# Editing a nanobody against a DUF1176 domain-containing protein

The target is a DUF1176 domain-containing protein from Pseudomonadota.

Target sequence: MRRILASAFVTLAAPALAQTPPDTAKAVQVFSAAFADTCSGAFLEDGALIHEPQRFDVLAPSDWGEPAPVVVWQFWCGAGAYNIQHLFLIHTDYRGIHPAALPAPELRVENEDPEDFESPVKSIDIIGWTASVLAINAEFDPDRLEIRETGYWRGIGDASNTAVWRLVNEGFRLMRYDVDASYDGEVNPVTLVSFE

Starting nanobody, numbered sequentially like the target: EVQLLESGGGEVQPGGSLRLSCAASGFTISSYAMSWYRQAPGKQREWVSTIIFEDITKYAESVKGRFTISRDNAKNTLYLQMSSLRAEDTAVYYCAASRGRDLEDDEPDYWGQGTLVTVKP

In silico complex, binder last:
């Protein structure tokens, strides 16, 4: 008699173990290890964070299949006089915990008087694209899956930029970039990038 | 000559309230980001709150919902209304003004002398 248990012994491959999202303590370890110098203002003298990160558990769209689970952590990185710096870590099943890369245009602004940055703006040109791990005065909207940034170029906030990134394909896609490069005491932004 | 002069500090019981004032002279506060910083004994100075044009306000997470920054441009005076005070709010509070030119020029240009706030244990 062949042990009938031997045919039940043909184990179907167990499904791949569902990955448990890591806890916030792991994200804090990654932030402390990788960004202590960049975000030195985020730490007390004993190495503890001044501010606990915000956590968002979301389902993000994918062009390649079903929506994927993503955990987003927003860390306070530091504050200047008028801009708060944030750093976003995300967890995805394939890459684990890693910093969000936030692509944005790099600009060249020409003023009517090149020796007077407060003179009227003559032109604004995109000269390239760079990704940053820092976002300024940032907020994550978990319903829209968007990071929104507002960067003040000076303390009264007339010269400024805004940016919106959408979480898709396990990364952040730039959806909008507005700029006011005029140091004129008014806020009149122009849109350089807009997608739906 | 630019001057920032804080007042309104003192001793208070936990859960109490204080209002700090910062009188500015030598410049117009509406042309600057106006901020409060604090420094507890033996600790680094930390940012508390900032107000910029059109009264857009920002707060450190540790004070959000308890502190309110405001200003009176006609009196050239900045305020910090503090409520629900806790022992960890004990510090010297500084007024600061920042003009800047770009995202990287974010240090305050002018500082006040500070006013002591003590929240009793």
């Amino acid at each position: 008699m062949r042990r009938i248990l031997a045919s039940a012994f043909v184990t179907l491959a167990a499904p791949a173990l569902a990955q448990t999202p890591p806890d916030t303590a792991k994200a804090v370890q990654v932030f402390s290890a990788a960004f202590a110098d960049t975000c030195s203002g985020a730490f007390l003298e004993d190495g503890a964070l001044i501010h606990e990160p915000q956590r968002f558990d979301v389902l993000a769209p994918s062009d390649w299949g079903e929506p994927a689970p993503v955990v987003v952590w927003q860390f306070w990185c530091g504050a200047g006089a008028y801009n708060i710096q944030h750093l976003f870590l995300i967890h995805t099943d394939y890459r684990g915990i890693h910093p969000a890369a936030l692509p944005a245009p790099e600009l060249r602004v020409e003023n009517e008087d090149p020796e007077d940055f407060e003179s009227p703006v003559k032109s604004i040109d995109i000269i390239g694209w760079t990704a940053s791990v820092l976002a300024i005065n940032a907020e994550f909207d978990p319903d829209r899956l968007e990071i929104r940034e507002t960067g003040y170029w000076r303390g009264i906030g007339d010269a400024s930029n805004t940016a919106v990134w959408r979480l898709v394909n396990e990364g952040f896609r730039l959806m909008r970039y507005d700029v006011d490069a005029s140091y004129d005491g008014e806020v009149n932004p122009v849109t350089l990038v807009s997608f739906e | 000559e630019v001057q920032l002069l804080e007042s309104g500090g003192g001793e208070v019981q936990p859960g109490g309230s204080l209002r700090l004032s910062c009188a500015a002279s030598g410049f117009t506060i509406s042309s600057y980001a106006m901020s409060w910083y604090r420094q507890a004994p033996g600790k680094q100075r930390e940012w508390v709150s900032t107000i910029i044009f059109e009264d857009i306000t920002k707060y450190a997470e540790s004070v959000k919902g308890r502190f309110t920054i405001s200003r009176d441009n006609a009196k050239n005076t900045l305020y910090l209304q503090m409520s629900s005070l806790r022992a960890e709010d004990t510090a010297v509070y500084y007024c600061a003004a920042s003009r800047g030119r770009d995202l990287e020029d974010d240090e305050p240009d002018y500082w006040g002398q500070g006013t002591l706030v003590t929240v009793k244990p």

All structures and binding outcomes here are computed predictions, and none has been measured.

1. The first candidate carries R101W in CDR3, where the binder's Arg101 rests against target Phe117 and hydrogen-bonds through its backbone to target Tyr183. Predicted affinity is far lower than for the parent, the best design so far. No reliable pose emerges, so contacts cannot explain the loss, though a rigid indole may fit poorly where a flexible chain lay.

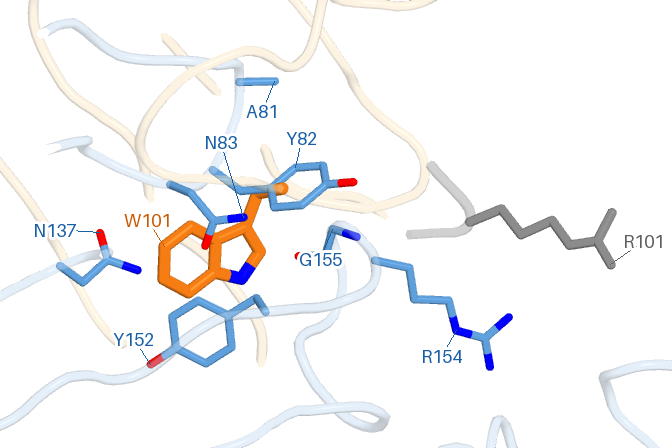
R101W laid onto the parent's pose, with the old side chain gray, the new one orange and target residues, including Tyr82, Tyr152 and Arg154, blue. Throughout, dashed lines are the polar contacts of just the one model drawn; only those that persist from model to model count as bonds in the text.

2. L103F changes a CDR3 leucine that lies against target Gly151, Tyr152 and Trp153. Compared with the parent, the computed outcome is a wash, and leucine stays. Phenylalanine still meets Tyr152 and Trp153, trading the Gly151 contact for a backbone hydrogen bond with Trp153. The site seems to accept a larger hydrophobic group without rewarding it.

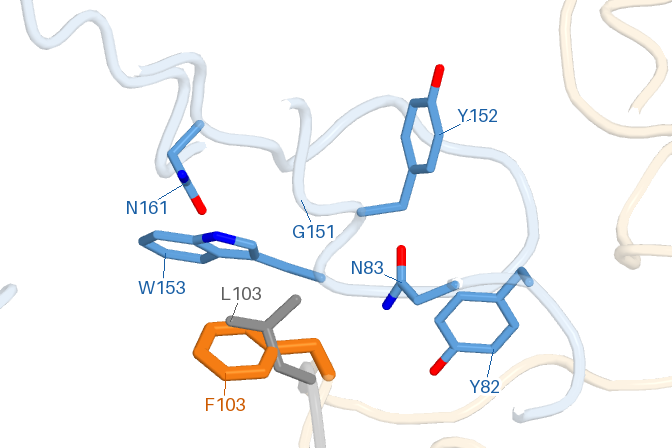
L103F with target Gly151, Tyr152 and Trp153.

3. D106H replaces a CDR3 aspartate that touches target Gly80 and pairs backbone to backbone with target Ala81. The predicted binding call is a loss. The candidate cannot be placed with confidence, but a ring may be awkward so near the target's main chain.

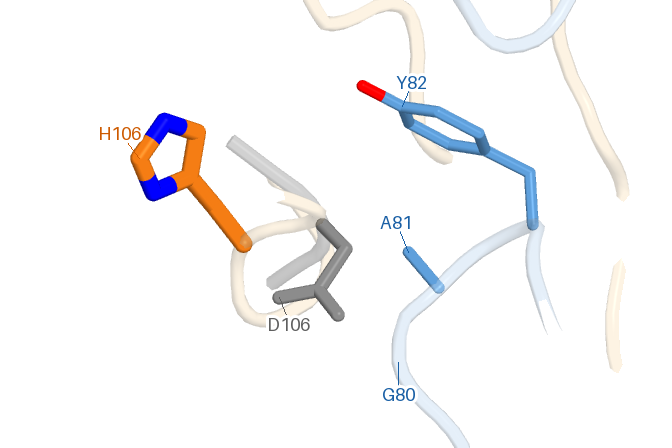
D106H beside target Gly80, Ala81 and Tyr82.

4. The binder is altered by Y32L and D102N. Its Tyr32, in CDR1, grazes target Gly155 and Ile156, while the backbone of its CDR3 Asp102 hydrogen-bonds to target Tyr82 and Trp153. The modelled grip loosens. With both edits made together and no dependable pose, neither can be singled out.

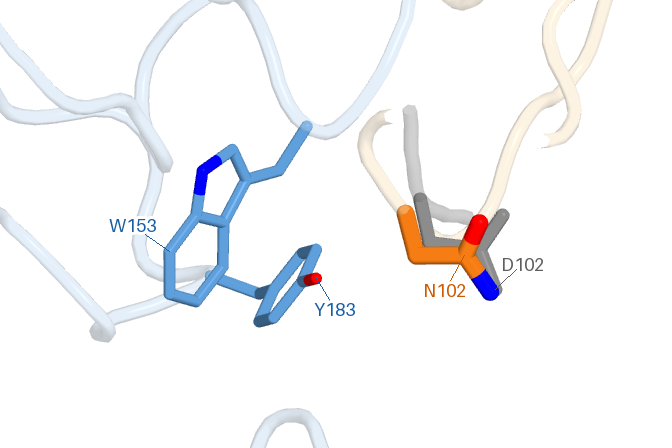
D102N near target Trp153 and Tyr183.

5. I52L alters a CDR2 isoleucine that leans on target Tyr152. The edit is predicted to be an improvement, and this candidate becomes the parent. Leucine keeps Tyr152 and also reaches target Tyr82. Moving the branch one carbon outward probably lets a side chain of the same size bridge both tyrosines.

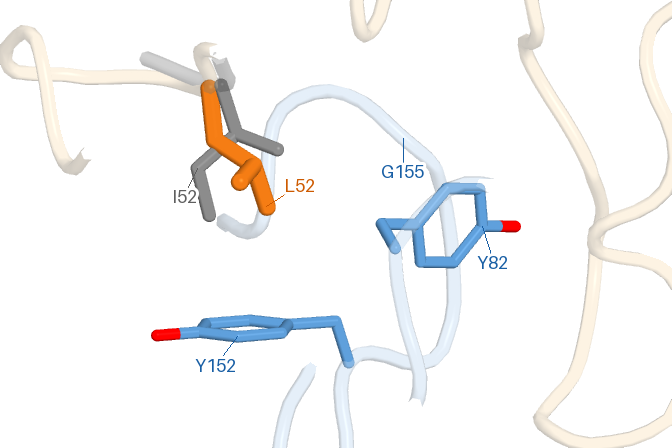
I52L with target Tyr82, Tyr152 and Gly155.

6. L103P puts proline in place of the CDR3 leucine that contacts target Gly151, Tyr152 and Trp153. The interface is expected to be far worse than the parent's. There is no trustworthy pose to inspect. Proline restricts the backbone and removes its amide hydrogen, which could distort the loop as well as cost packing.

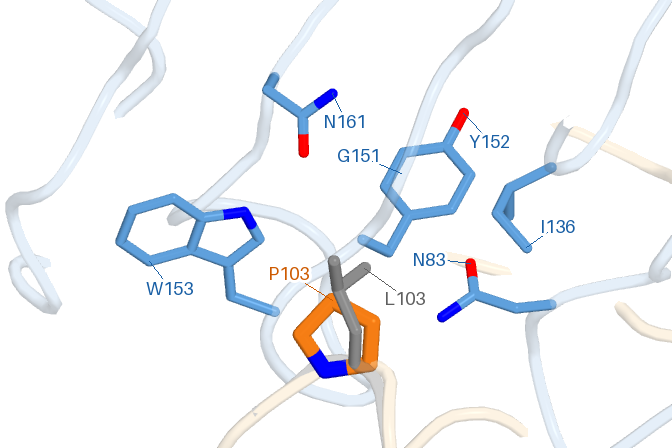
L103P near target Gly151, Tyr152 and Trp153.

7. I56M changes a CDR2 isoleucine that only brushes target Tyr152. Predicted affinity is lower than the parent's. Methionine makes the same faint contact, and binder Phe53 gains one with target Gly185, so the contacts do not account for the decline.

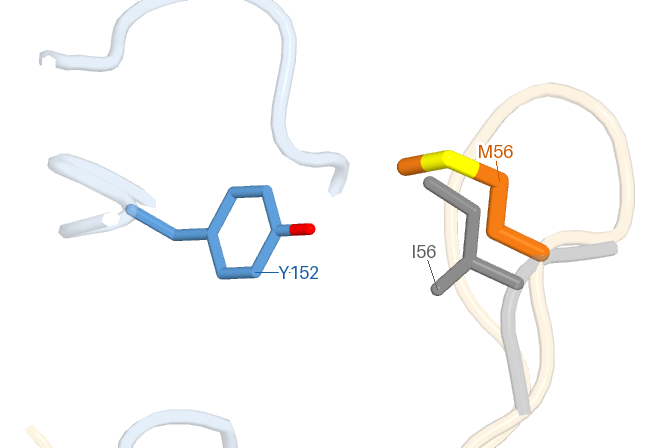
I56M beside target Tyr152.

8. G100H adds a side chain to a CDR3 glycine in light contact with target Tyr82, Trp153 and Arg154. Against the parent, the computed outcome is a large loss. The pose is uncertain. The loop may need glycine's backbone freedom, or simply lack room for a ring.

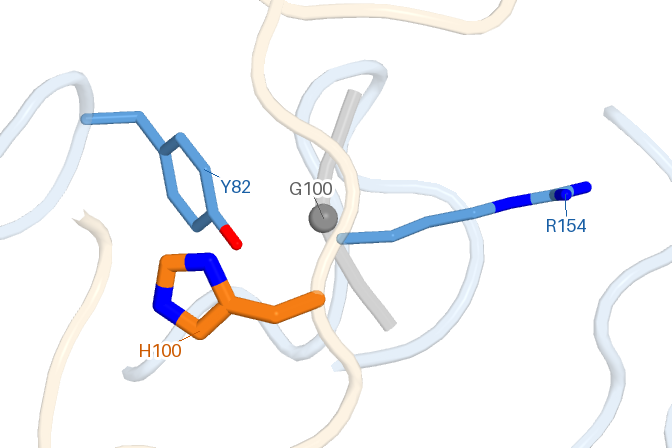
G100H with target Tyr82 and Arg154.

9. L103H swaps the CDR3 leucine lying on target Gly151, Tyr152 and Trp153 for histidine. The predicted call is a loss. Histidine touches Trp153 and forms a backbone hydrogen bond with it, but gives up Gly151 and Tyr152. Since phenylalanine is tolerated, polarity is a likelier problem than ring shape.

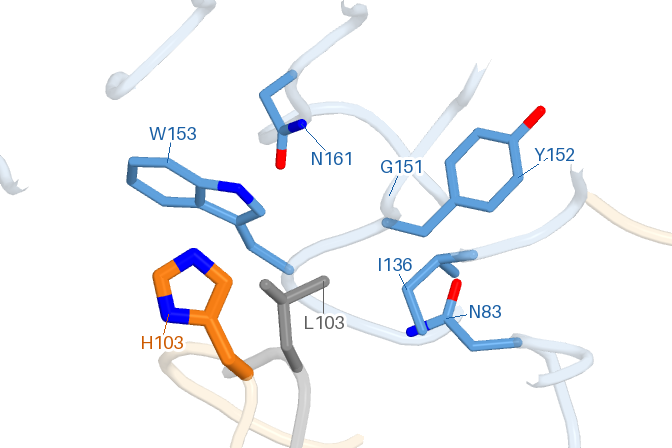
L103H among target Ile136, Gly151, Tyr152 and Trp153.

10. The binder receives K58L and E104G. Its Lys58, in CDR2, skims target Tyr82, Asn137 and Tyr152, and its CDR3 Glu104 has no lasting target contact. The modelled grip tightens, and both edits join I52L in the parent. Binder Leu58 settles against Tyr82, binder Leu52 gains target Ile156, and the new glycine still has no steady partner. A nonpolar neighbor may suit Tyr82 better than lysine, but the changed charge or flexibility of CDR3 could matter too.

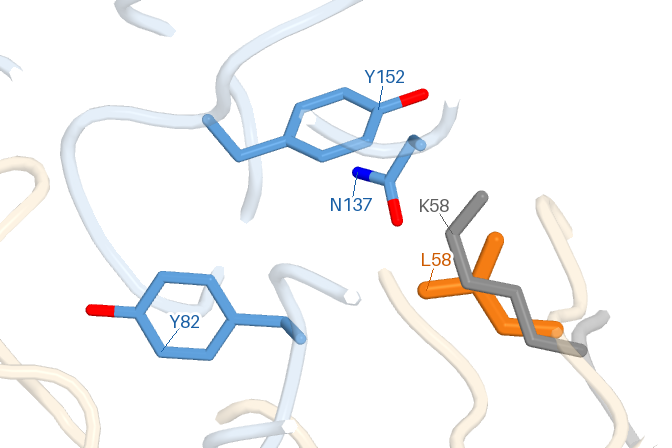
K58L with target Tyr82, Asn137 and Tyr152.

11. L52Y enlarges the CDR2 leucine now nestled among target Tyr82, Tyr152 and Ile156. It is predicted to be a major setback. No convincing pose is found. Plausibly, a space that fits leucine is too tight for a tyrosine ring.

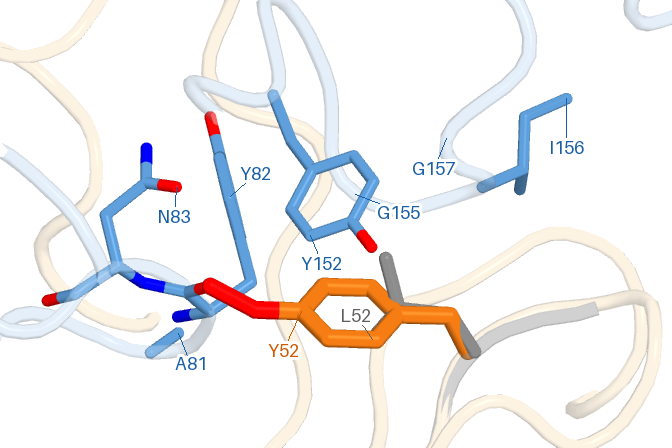
L52Y among target Tyr82, Tyr152 and Ile156.

12. D106Y replaces binder Asp106, which in this parent contacts target Gly80 and Tyr82 and hydrogen-bonds to the backbone of target Ala81 and Asn83. The computed interface is worse than the parent's. Tyrosine merely grazes Ala81 and Tyr82, and those bonds disappear. Other contacts rearrange: binder Ser35 gains a bond to Ala81, for example, while binder Asp105 loses one to Tyr82. A compact carboxylate probably suits this loop's backbone amides better than either tyrosine or histidine.

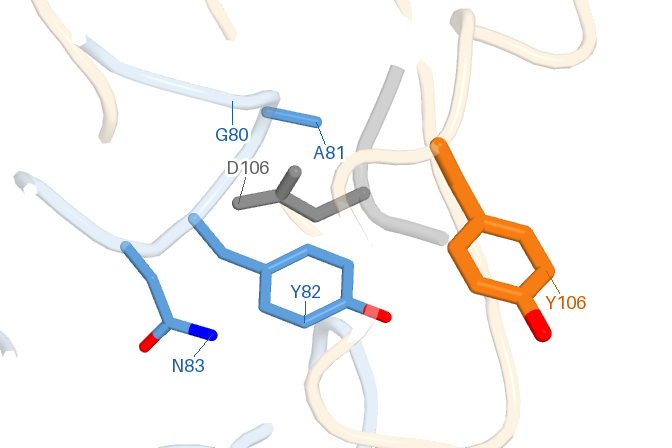
D106Y beside target Gly80, Ala81, Tyr82 and Asn83.

13. D102L changes the CDR3 aspartate whose backbone pairs with that of target Trp153. Predicted affinity falls below the parent's. That bond survives and binder Asp106 gains one to target Tyr82, but binder Leu103 loses its packing against target Tyr152. Aspartate may help indirectly by shaping the loop, although the contacts leave this unsettled.

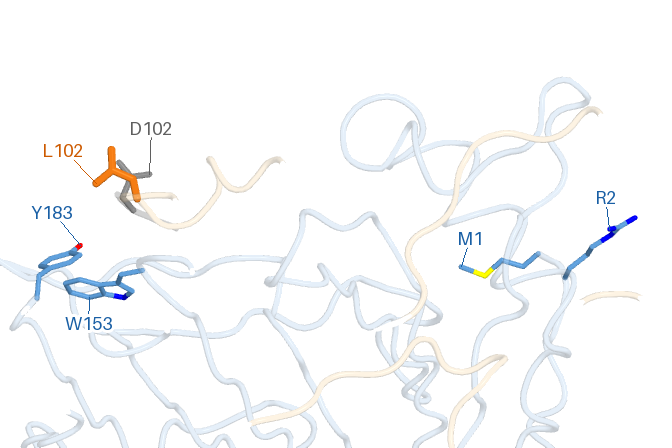
D102L near target Trp153 and Tyr183.

14. L52W puts tryptophan where the binder's leucine meets target Tyr82, Tyr152 and Ile156. Relative to the parent, the modelled outcome is a heavy loss. As with tyrosine, the binder has no reliable placement, which supports the idea that large rings crowd this site.

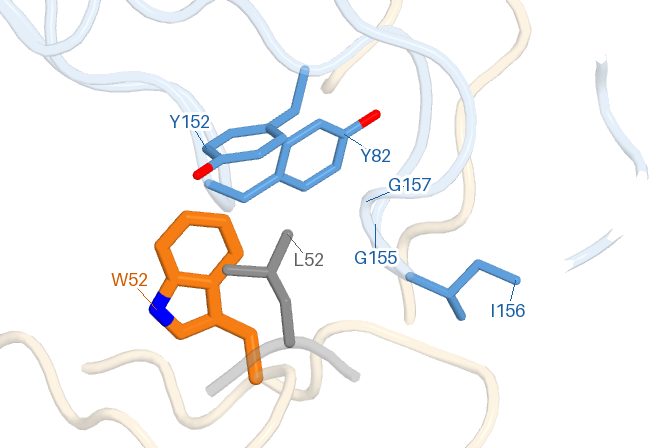
L52W among target Tyr82, Tyr152 and Ile156.

15. This candidate combines A33L with L52I. Binder Ala33, in CDR1, sits against target Tyr82 and Gly155 and bonds to the latter's backbone, while binder Leu52 touches target Tyr82, Tyr152 and Ile156. The predicted call is a large loss. Leu33 keeps the packing without the bond, and Ile52 retains only Tyr152. The pose shifts, separating binder Ser98 from Tyr82 and breaking the salt bridge between binder Arg99 and target Glu118. Undoing I52L probably costs something, and the bulkier Leu33 may displace the binder, but their shares are unknown.

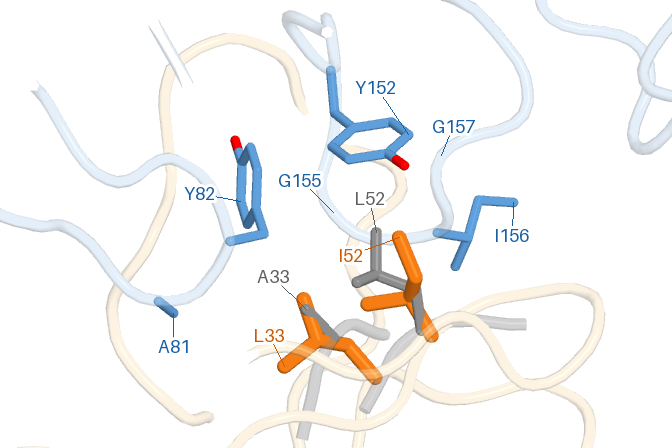
L52I and A33L with target Tyr82, Tyr152, Gly155 and Ile156.

16. The binder is altered by F53V in CDR2, where phenylalanine lies against target Ile156 and Val187 and shares a backbone hydrogen bond with Ile156. Its predicted grip stays about the same, and the parent is kept. Valine preserves both interactions with Ile156 and loses Val187, suggesting that the ring contributes little.

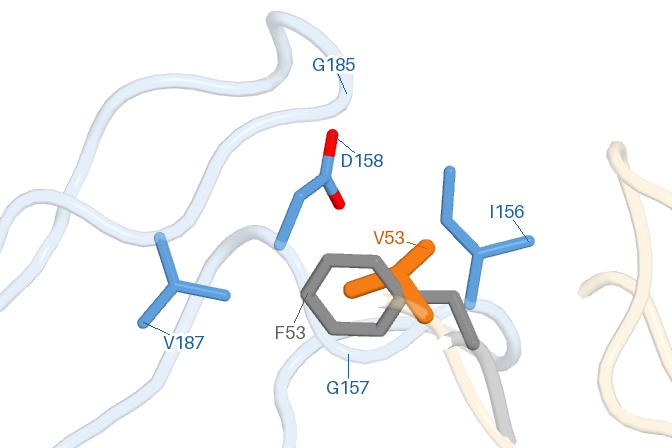
F53V near target Ile156 and Val187.

17. F53N replaces the same phenylalanine, with its contacts to target Ile156 and Val187, by asparagine. The edit is predicted to be a large improvement and is carried forward. Asparagine gives up the packing and hydrogen-bonds to the backbone of Ile156. Binder Leu52 also gains contact with target Gly155, while binder Leu103 and Asp106 add hydrogen bonds to target Asn83 and Tyr82, respectively. A small amide can engage the main chain as neither hydrophobic side chain can, which may seat the binder more closely.

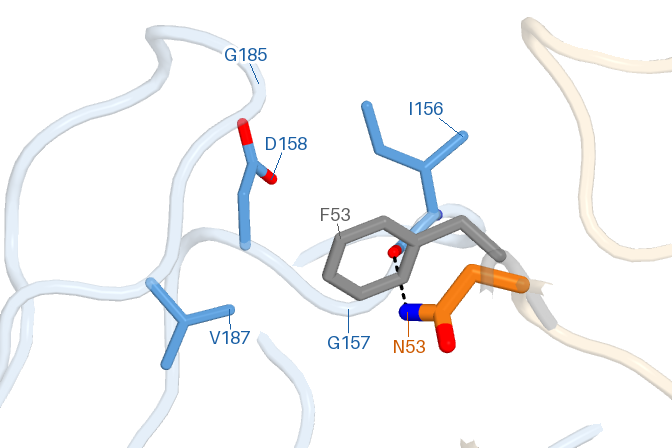
F53N near target Ile156, Gly157 and Val187.

The best design overall carries I52L, F53N, K58L and E104G. It has a confidently modelled interface and is predicted to bind far better than the starting nanobody.

Final sequence: EVQLLESGGGEVQPGGSLRLSCAASGFTISSYAMSWYRQAPGKQREWVSTILNEDITLYAESVKGRFTISRDNAKNTLYLQMSSLRAEDTAVYYCAASRGRDLGDDEPDYWGQGTLVTVKP

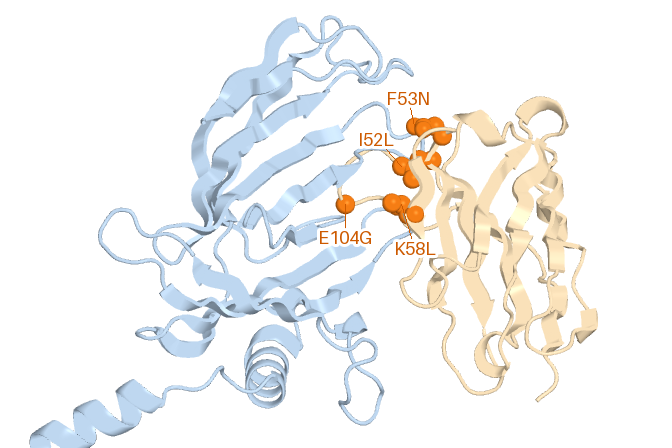
The final complex, with the target pale blue, the binder pale orange and the side chains that differ from the start as orange spheres.

The predictions favor a binder that surrounds target Tyr82 with modest side chains and hydrogen-bonds to the backbone of the target's loops. In CDR2, that means leucine at 52 to bridge target Tyr82 and Tyr152, asparagine at 53 for the backbone of target Ile156, and isoleucine over methionine at 56. Binder Leu58 also meets Tyr82, though it is tested only together with Gly104.

In CDR3, the predictions favor keeping Gly100, Arg101, Asp102 and Asp106, with leucine or phenylalanine at 103 against target Trp153. Binder Ala33 sits against target Tyr82, and binder Arg99 pairs with target Glu118, but neither is tested alone. The edits they disfavor are large rings at binder positions 52, 100, 101 and 106, leucine at 102, and proline or histidine at 103.